The starting design was a 90-residue helical minibinder, modelled against a portion of TcdA, toxin A of Clostridioides difficile.

Target sequence: MHHHHHHTGWVTIDGRRYYFEPNTAIGANGYKIIDNKNFYFRNGLPQIGVFKGPNGFEYFAPANTDANNIDGQAIRYQNRFLHLLGNIYYFGNNSKAVTGWQTINGNMYYFMPDTAMAAAGGLFEIDGVIYFFGVDGVKAPGIY

Starting binder sequence: GDDEEFARLERRYLRLARRTDGASDDTDEDDLVALAAELFDNFESLVRLYIRLKRKGASAETLDTVYDVIRRNYNAYDENKGRIRRRRAR

Modelled complex:
């Protein structure tokens, strides 16, 4: 009688796990905390990548990247670079991606504030000044 | 004008690139330092030209052409800087 065609919470459809909001049965969107785990959803599907939450950018990782995390769960990721789909990020001690000008191991980088992606592989205009960054995100010497 | 300046900077880059291809970590350090300095000077001139062309509203095709030389020039500079660092770390 009840429950044969409604979906709330975690539901597997064609081998993918979706999350549907309990009150509306609409696929979740954006940053959500579920059972003390952080996710970023698009139409119910947990996304893999670097996305902004209330406290900064987090790494939402594939399953089993850190211990037994599930797909799209934000993980602990500290004091290291992340290279993901051609983009470069750096995560500090708080497991958030840094933004803005940063000096890391003696090199200068600029991580764009809206994505946390490093400026890399060319010319970028930042606050009216043009800089060149190598493919590794390192700023060329000099100011233009 | 700007076309003549770009042709000059591109020719200089090509000469410096050939010197870079003929060098190695074992090339005399003074020669590597001079090569890196010449590459950096040419790189700066190319970047200033790019900025001037962009401000003048140059076509995307023109800007892309200059931009490609900038990237190649910087890569050659960076390669020789790496050679110097590795020699000094021995």
């Amino acid at each position: 009688m009840h429950h044969h065609h409604h979906h709330t919470g975690w539901v597997t459809i064609d081998g993918r796990r979706y999350y549907f909001e309990p009150n509306t049965a609409i696929g979740a969107n954006g940053y959500k905390i579920i059972d003390n785990k952080n996710f970023y959803f698009r139409n119910g599907l947990p996304q893999i990548g670097v996305f902004k939450g209330p406290n900064g950018f987090e790494y939402f990782a594939p399953a089993n990247t850190d211990a037994n995390n599930i797909d799209g769960q934000a993980i602990r990721y500290q004091n290291r670079f992340l290279h993901l789909l051609g983009n470069i990020y750096y995560f500090g001690n708080n497991s958030k991606a840094v933004t803005g000008w940063q000096t890391i191991n003696g090199n200068m980088y600029y991580f764009m504030p809206d994505t946390a992606m490093a400026a890399a592989g060319g010319l970028f205009e930042i606050d009216g000044v043009i800089y060149f960054f190598g493919v590794d995100g390192v700023k060329a010497p000099g100011i233009y | 004008g700007d076309d003549e300046e770009f042709a000059r900077l591109e020719r200089r880059y090509l000469r410096l690139a050939r010197r870079t291809d003929g060098a190695s970590d074992d090339t005399d350090e003074d020669d590597l330092v001079a090569l890196a300095a010449e590459l950096f000077d040419n790189f700066e001139s190319l970047v200033r030209l790019y900025i001037r062309l962009k401000r003048k509203g140059a076509s995307a095709e023109t800007l892309d052409t200059v931009y490609d030389v900038i990237r190649r020039n910087y890569n050659a500079y960076d390669e020789n800087k790496g050679r110097i660092r590795r020699r000094r770390a021995r």

The binder lay with its second and third helices against a largely nonpolar patch of target strands and loops. From helix 2, F40 rested on the target's P141, F43 on F132 and A140, V47 on Y144, Y50 on L123, and I51 on I130 and Y144. From helix 3, I70, R71 and Y74 gathered around the target's F132, with Y74 also reaching A140, while Y67 lay against G122 and L123 and hydrogen-bonded to the L123 backbone.

All structures and binding outcomes here were computational estimates, and none was measured. Each variant was built on and compared with the best design so far, called the reference. Swaps always refer to binder residues.

E44P+I51V altered two helix 2 residues: E44, which grazed the target's Y144, and I51, which sat against I130 and Y144. The change seemed to hurt predicted binding, and the starting design remained the reference. The variant could not be placed reliably on the target. Proline tends to disrupt a helix and valine shortens a nonpolar contact, so either swap could have been responsible.

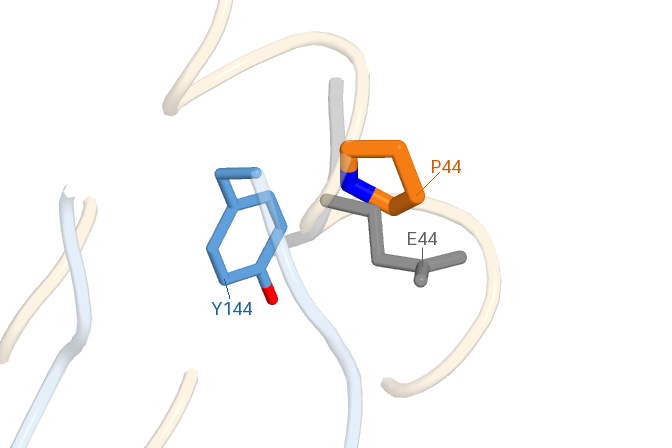
E44P near the target's Y144, with the variant overlaid on the earlier design's pose; old side chains are gray, new ones orange and target residues blue. In every panel, a dashed line is a polar contact in that particular model; the discussion ignores those that don't recur across predictions.

I51L exchanged the isoleucine touching the target's I130 and Y144 for its isomer. The sequence containing it was predicted to bind more tightly and became the reference. L51 kept both partners, while binder R71 lost its packing against F132. These contacts did not explain the gain, although leucine's different branching and greater preference for helices may have helped.

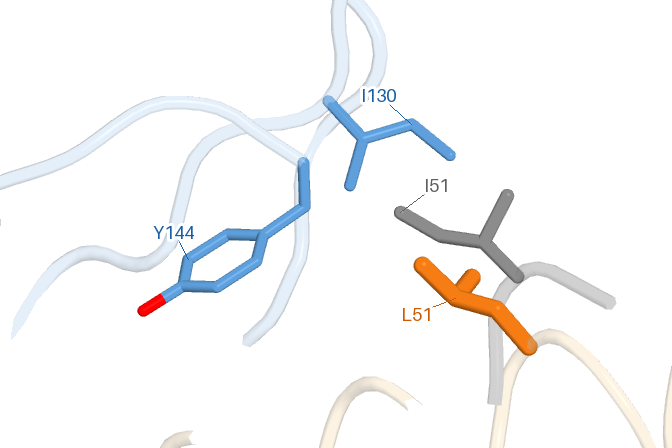
I51L beside the target's I130 and Y144.

Y67N+Y74F replaced two helix 3 tyrosines. Y67 held the target's L123 through packing and a backbone hydrogen bond, and Y74 covered F132, G134 and A140. The computed verdict was detrimental. N67 lost the hydrogen bond and only brushed L123, whereas F74 kept the tyrosine's partners and binder R71 returned to F132. The lost grip on L123 was a plausible cause, but the swaps could not be separated here.

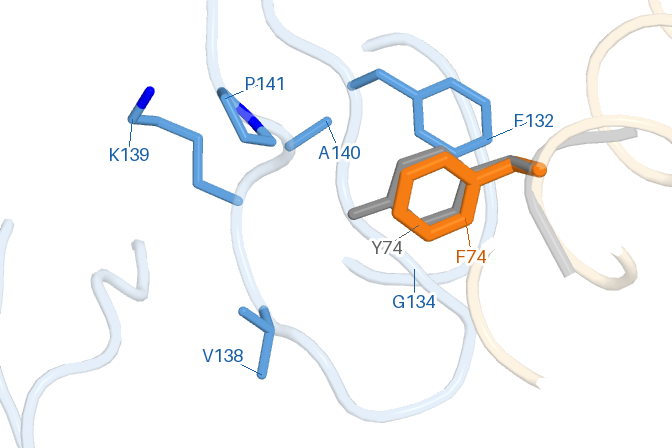
Y74F among the target's F132, G134, A140 and P141.

Y74F alone removed just the hydroxyl from the ring lying over the target's F132, G134 and A140. It appeared to hurt predicted binding severely, and no dependable pose emerged. This suggested that the hydroxyl mattered, although no hydrogen bond had been identified for it. Why the swap fared worse alone than alongside Y67N was unclear.

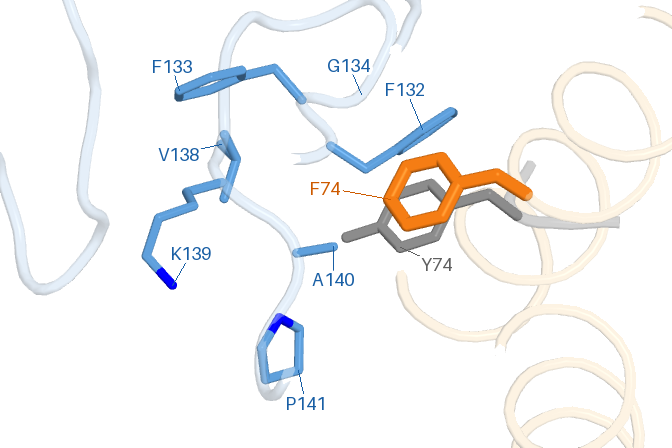
Y74F with the target's F132, G134, A140 and neighboring residues.

T20V+R71L combined a swap in helix 1, where T20 made no consistent target contact, with one in helix 3, where R71 skimmed the target's G121 and F132. This sequence was expected to bind more tightly, and both swaps were carried forward. L71 settled against F132, V20 stayed clear of the target, and binder L51 lost its contact with Y144. Leucine probably suited the phenyl ring of F132 better than a flexible, charged arginine did, though a contribution from T20V could not be excluded.

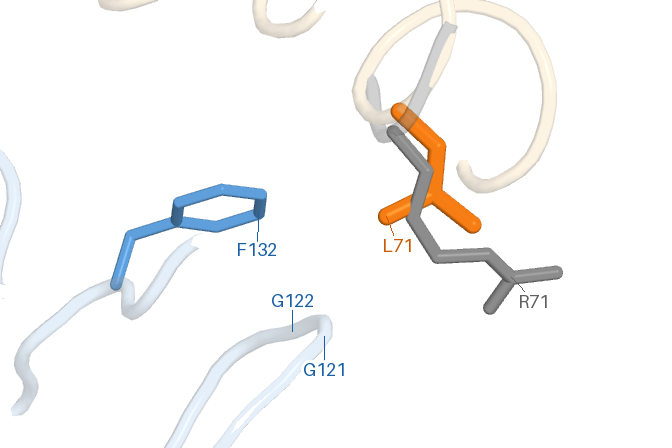
R71L beside the target's G121, G122 and F132.

F43V+Y74V put small branched side chains in place of two rings: F43, which now touched the target's F132 and Y144, and Y74, which spanned F132, G134 and A140. The pair was computed to be strongly detrimental, and the model found no convincing placement. Removing so much bulk from both helices probably left F132 poorly covered.

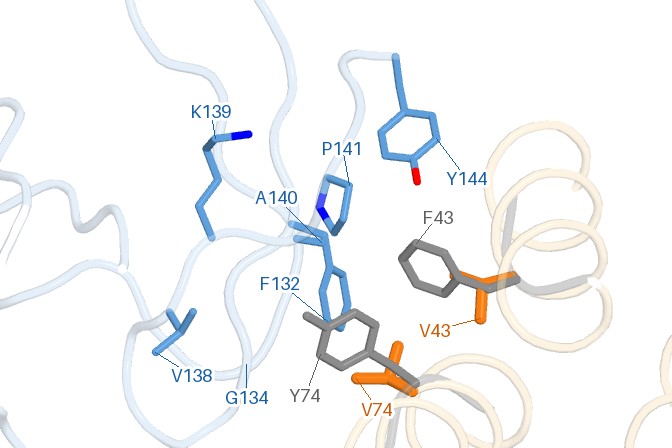
F43V+Y74V, overlaid on the earlier design's pose, around the target's F132, G134, A140 and Y144.

F43W+Y74F changed the same two residues flanking the target's F132 but kept both aromatic. The change seemed to do great harm to predicted binding. W43 met F132 and A140 but not Y144, and F74 retained the tyrosine's contacts. Because Y74F had already been very costly alone, the result said little about tryptophan at position 43.

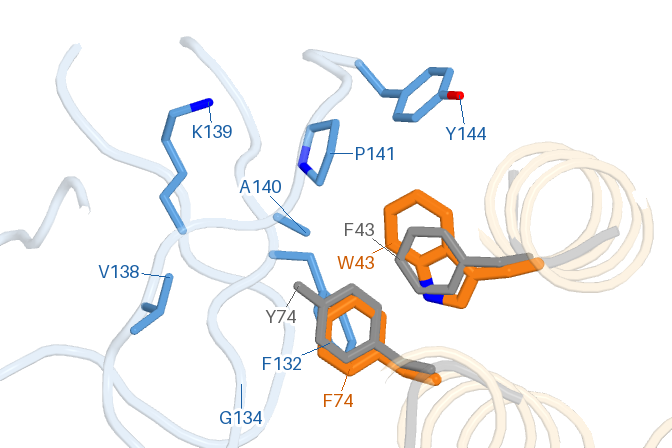
F43W+Y74F around the target's F132, G134, A140 and Y144.

Y67F+L71Q removed the hydroxyl from Y67, which was hydrogen-bonded to the target's L123 backbone, and placed a polar amide where L71 met F132. The resulting sequence was predicted to bind far more loosely. F67 left L123 for G122 and F132, and Q71 made only glancing contact with G121, F132 and V135, although binder F43 gained A140. Losing a backbone anchor and a nonpolar contact together could account for the size of the drop.

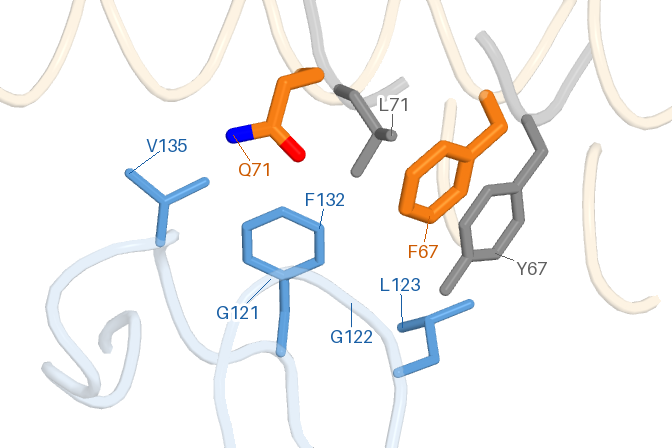
Y67F+L71Q near the target's G121, G122, L123, F132 and V135.

Y67N alone shortened the residue that packed against the target's L123 and bonded to its backbone. The computed verdict was unfavorable. N67 merely brushed G121 and G122, and a new contact between binder L71 and G121 did not compensate. Asparagine can form hydrogen bonds, but it apparently lacked the reach and surface to engage L123 as tyrosine did.

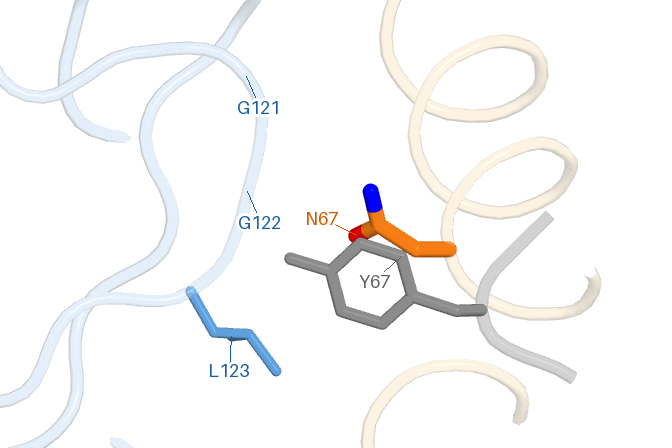
Y67N beside the target's G121, G122 and L123.

G22A+V47T changed G22, a helix 1 residue with no stable target contact, and V47, which bridged the target's L123 and Y144 from helix 2. The change appeared to weaken predicted binding. A22 stayed off the target, and T47 kept Y144 but lost L123. Binder F43 and E44 also withdrew from Y144, while L51 regained it. Threonine resembles valine in shape, so its hydroxyl may have been unwelcome at this nonpolar spot, though G22A was not tested separately.

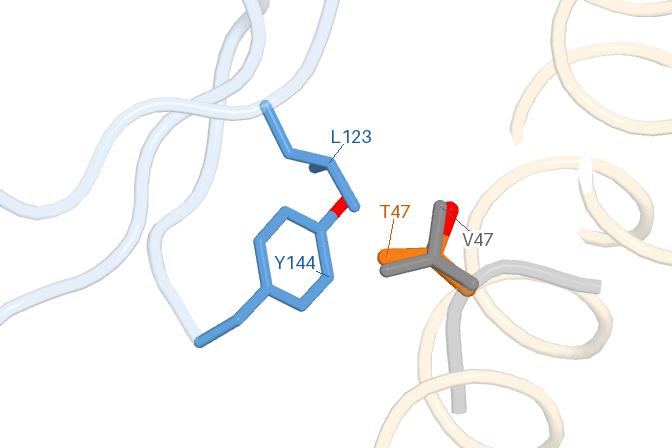
V47T with the target's L123 and Y144.

Y50E+Y77N replaced Y50, which leaned on the target's L123 from helix 2, and Y77, which lightly touched P141 from helix 3. The sequence was expected to bind much more loosely, and its position on the target was uncertain. Exchanging a ring for a negative charge beside a leucine was the likelier cause, but Y77N may have added to the loss.

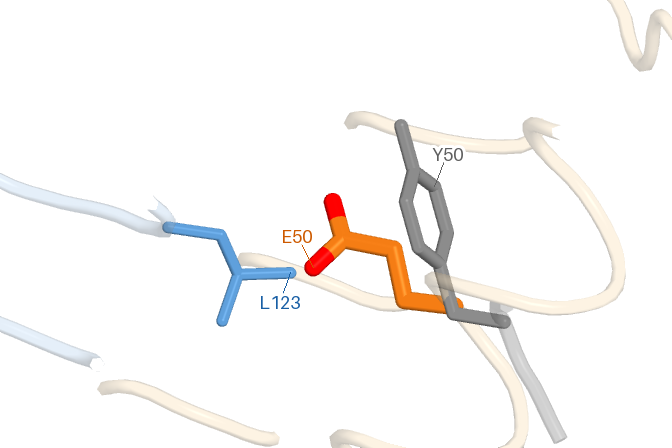
Y50E beside the target's L123.

E44L+Y67I introduced aliphatic side chains at E44, now resting against the target's Y144, and at Y67, the hydrogen-bond partner of L123. The variant was computed to be detrimental. L44 still met Y144 and binder L71 picked up G121, but I67 lost L123 and scarcely reached G122. As with the other replacements of Y67, losing the hold on L123 was a likely reason, and the effect of E44L remained unresolved.

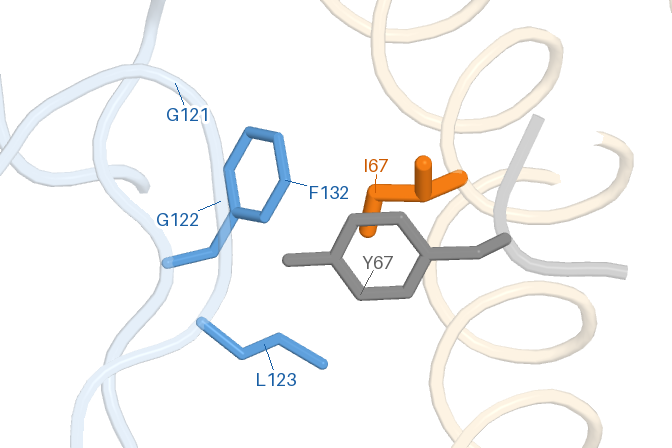
Y67I near the target's G121, G122, L123 and F132.

E44D+N80T shortened the acidic side chain lying against the target's Y144 and changed N80, a helix 3 residue with no lasting target contact. The change seemed to help predicted binding, and this variant became the reference. D44 both packed against Y144 and hydrogen-bonded to it. Binder R48 and L51 also closed on that tyrosine as F43 left it, while T80 stayed off the target. The shorter aspartate may have positioned its carboxylate better, although the pairing prevented crediting it alone.

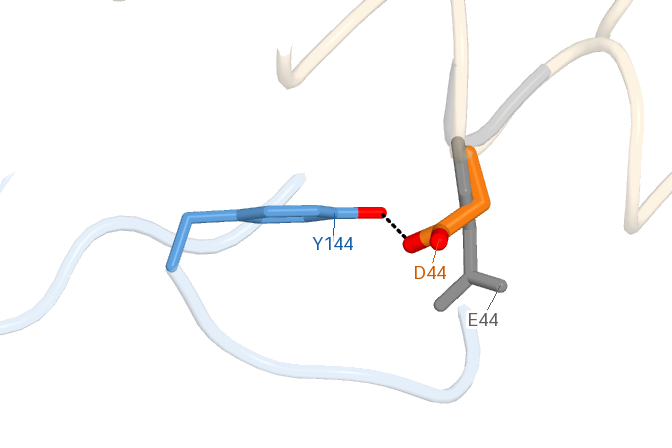
E44D beside the target's Y144.

Y67N+Y74F was then applied to this reference, in which Y67 still gripped the target's L123 and Y74 covered F132, G134 and A140. The sequence was predicted to bind more loosely. N67 hydrogen-bonded to the backbone of G121 instead, and F74 kept the tyrosine's partners. Binder L51 shifted from I130 to L123, and L71 gained G121 and G134. The substitute hydrogen bond and extra contacts apparently did not make up for the two tyrosines.

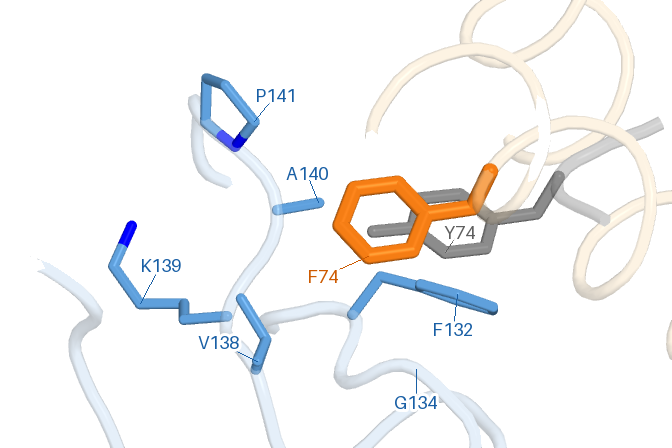
Y74F against the target's F132, G134, A140 and P141.

F40L+Y50M exchanged two helix 2 rings for nonaromatic, nonpolar side chains, where F40 rested on the target's P141 and Y50 on L123. The computed verdict was heavily unfavorable. L40 and M50 kept the same partners, and binder Y77 gained P141, so the contacts offered no clear explanation. Broad, rigid rings may have covered these residues better, particularly proline, which stacks well against aromatics.

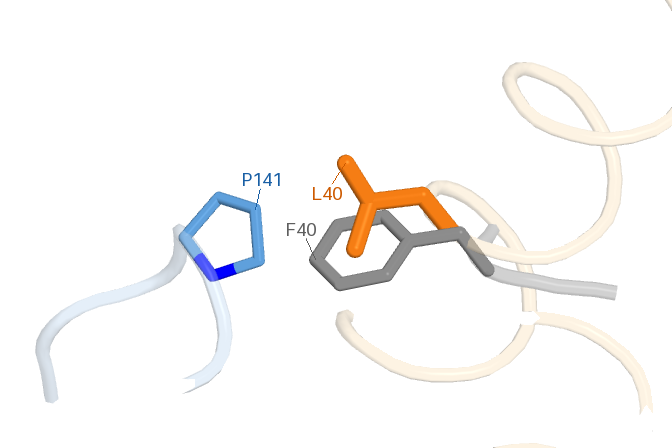
F40L beside the target's P141.

L71Y placed a ring where leucine met the target's F132. The swap appeared to hurt predicted binding. Y71 still touched F132, and binder Y77 moved onto P141, so no lost contact accounted for the result. Together with the arginine and glutamine designs, it suggested that a medium-sized nonpolar residue fitted this position best.

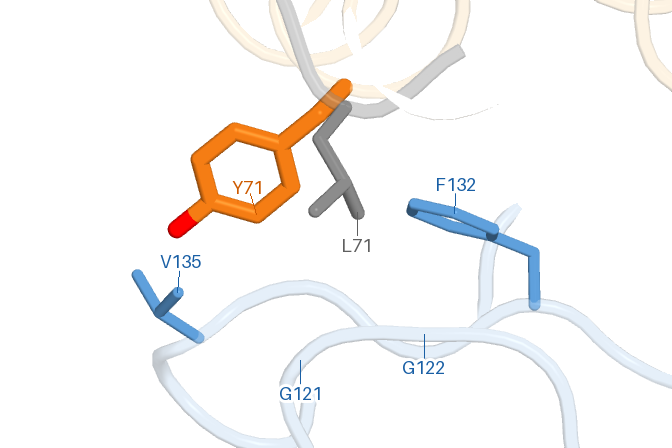
L71Y near the target's G121, G122, F132 and V135.

F43L removed the helix 2 ring that lay against the target's F132. The sequence containing it was predicted to bind far more loosely. L43 lost F132 and only grazed A140, and new contacts from binder F40 to G142 and Y77 to P141 did not offset this. Leucine probably lacked the reach and flat face needed to engage F132 from this helix.

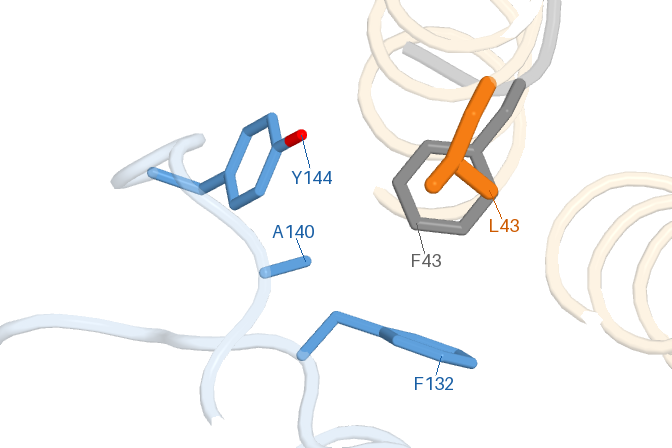
F43L with the target's F132, A140 and Y144.

The best design overall was the E44D+N80T variant, which also carried I51L and T20V+R71L. It had a confidently modelled interface and was predicted to bind far better than the starting design.

Final binder sequence: GDDEEFARLERRYLRLARRVDGASDDTDEDDLVALAAELFDNFDSLVRLYLRLKRKGASAETLDTVYDVILRNYNAYDETKGRIRRRRAR

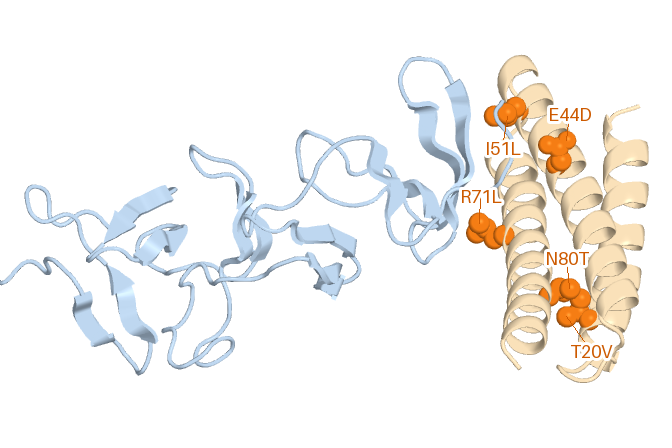
The whole final complex, with the target in pale blue, the binder in pale orange and the side chains that differ from the start as orange spheres.

The predictions favored a binder that enclosed the target's F132 with F43, I70, L71 and Y74. Single swaps supported phenylalanine over leucine at 43, leucine over tyrosine at 71, and tyrosine over phenylalanine at 74. At the target's L123, they favored tyrosine at 67, long enough to pack and hydrogen-bond to the backbone, and leucine was preferred to isoleucine at 51, against I130 and Y144. Paired swaps gave less certain support to a ring at 40 over P141, a ring at 50 over L123, a nonpolar valine at 47, and a hydrogen-bonding aspartate at 44, which joined R48 around Y144.

The predictions argued against shrinking the interface aromatics, removing the hydroxyl of Y67 or Y74, adding polar groups against L123 or F132, and placing proline in helix 2. Binder D78 remained close to the target's D136, a possible charge repulsion that no variant tested.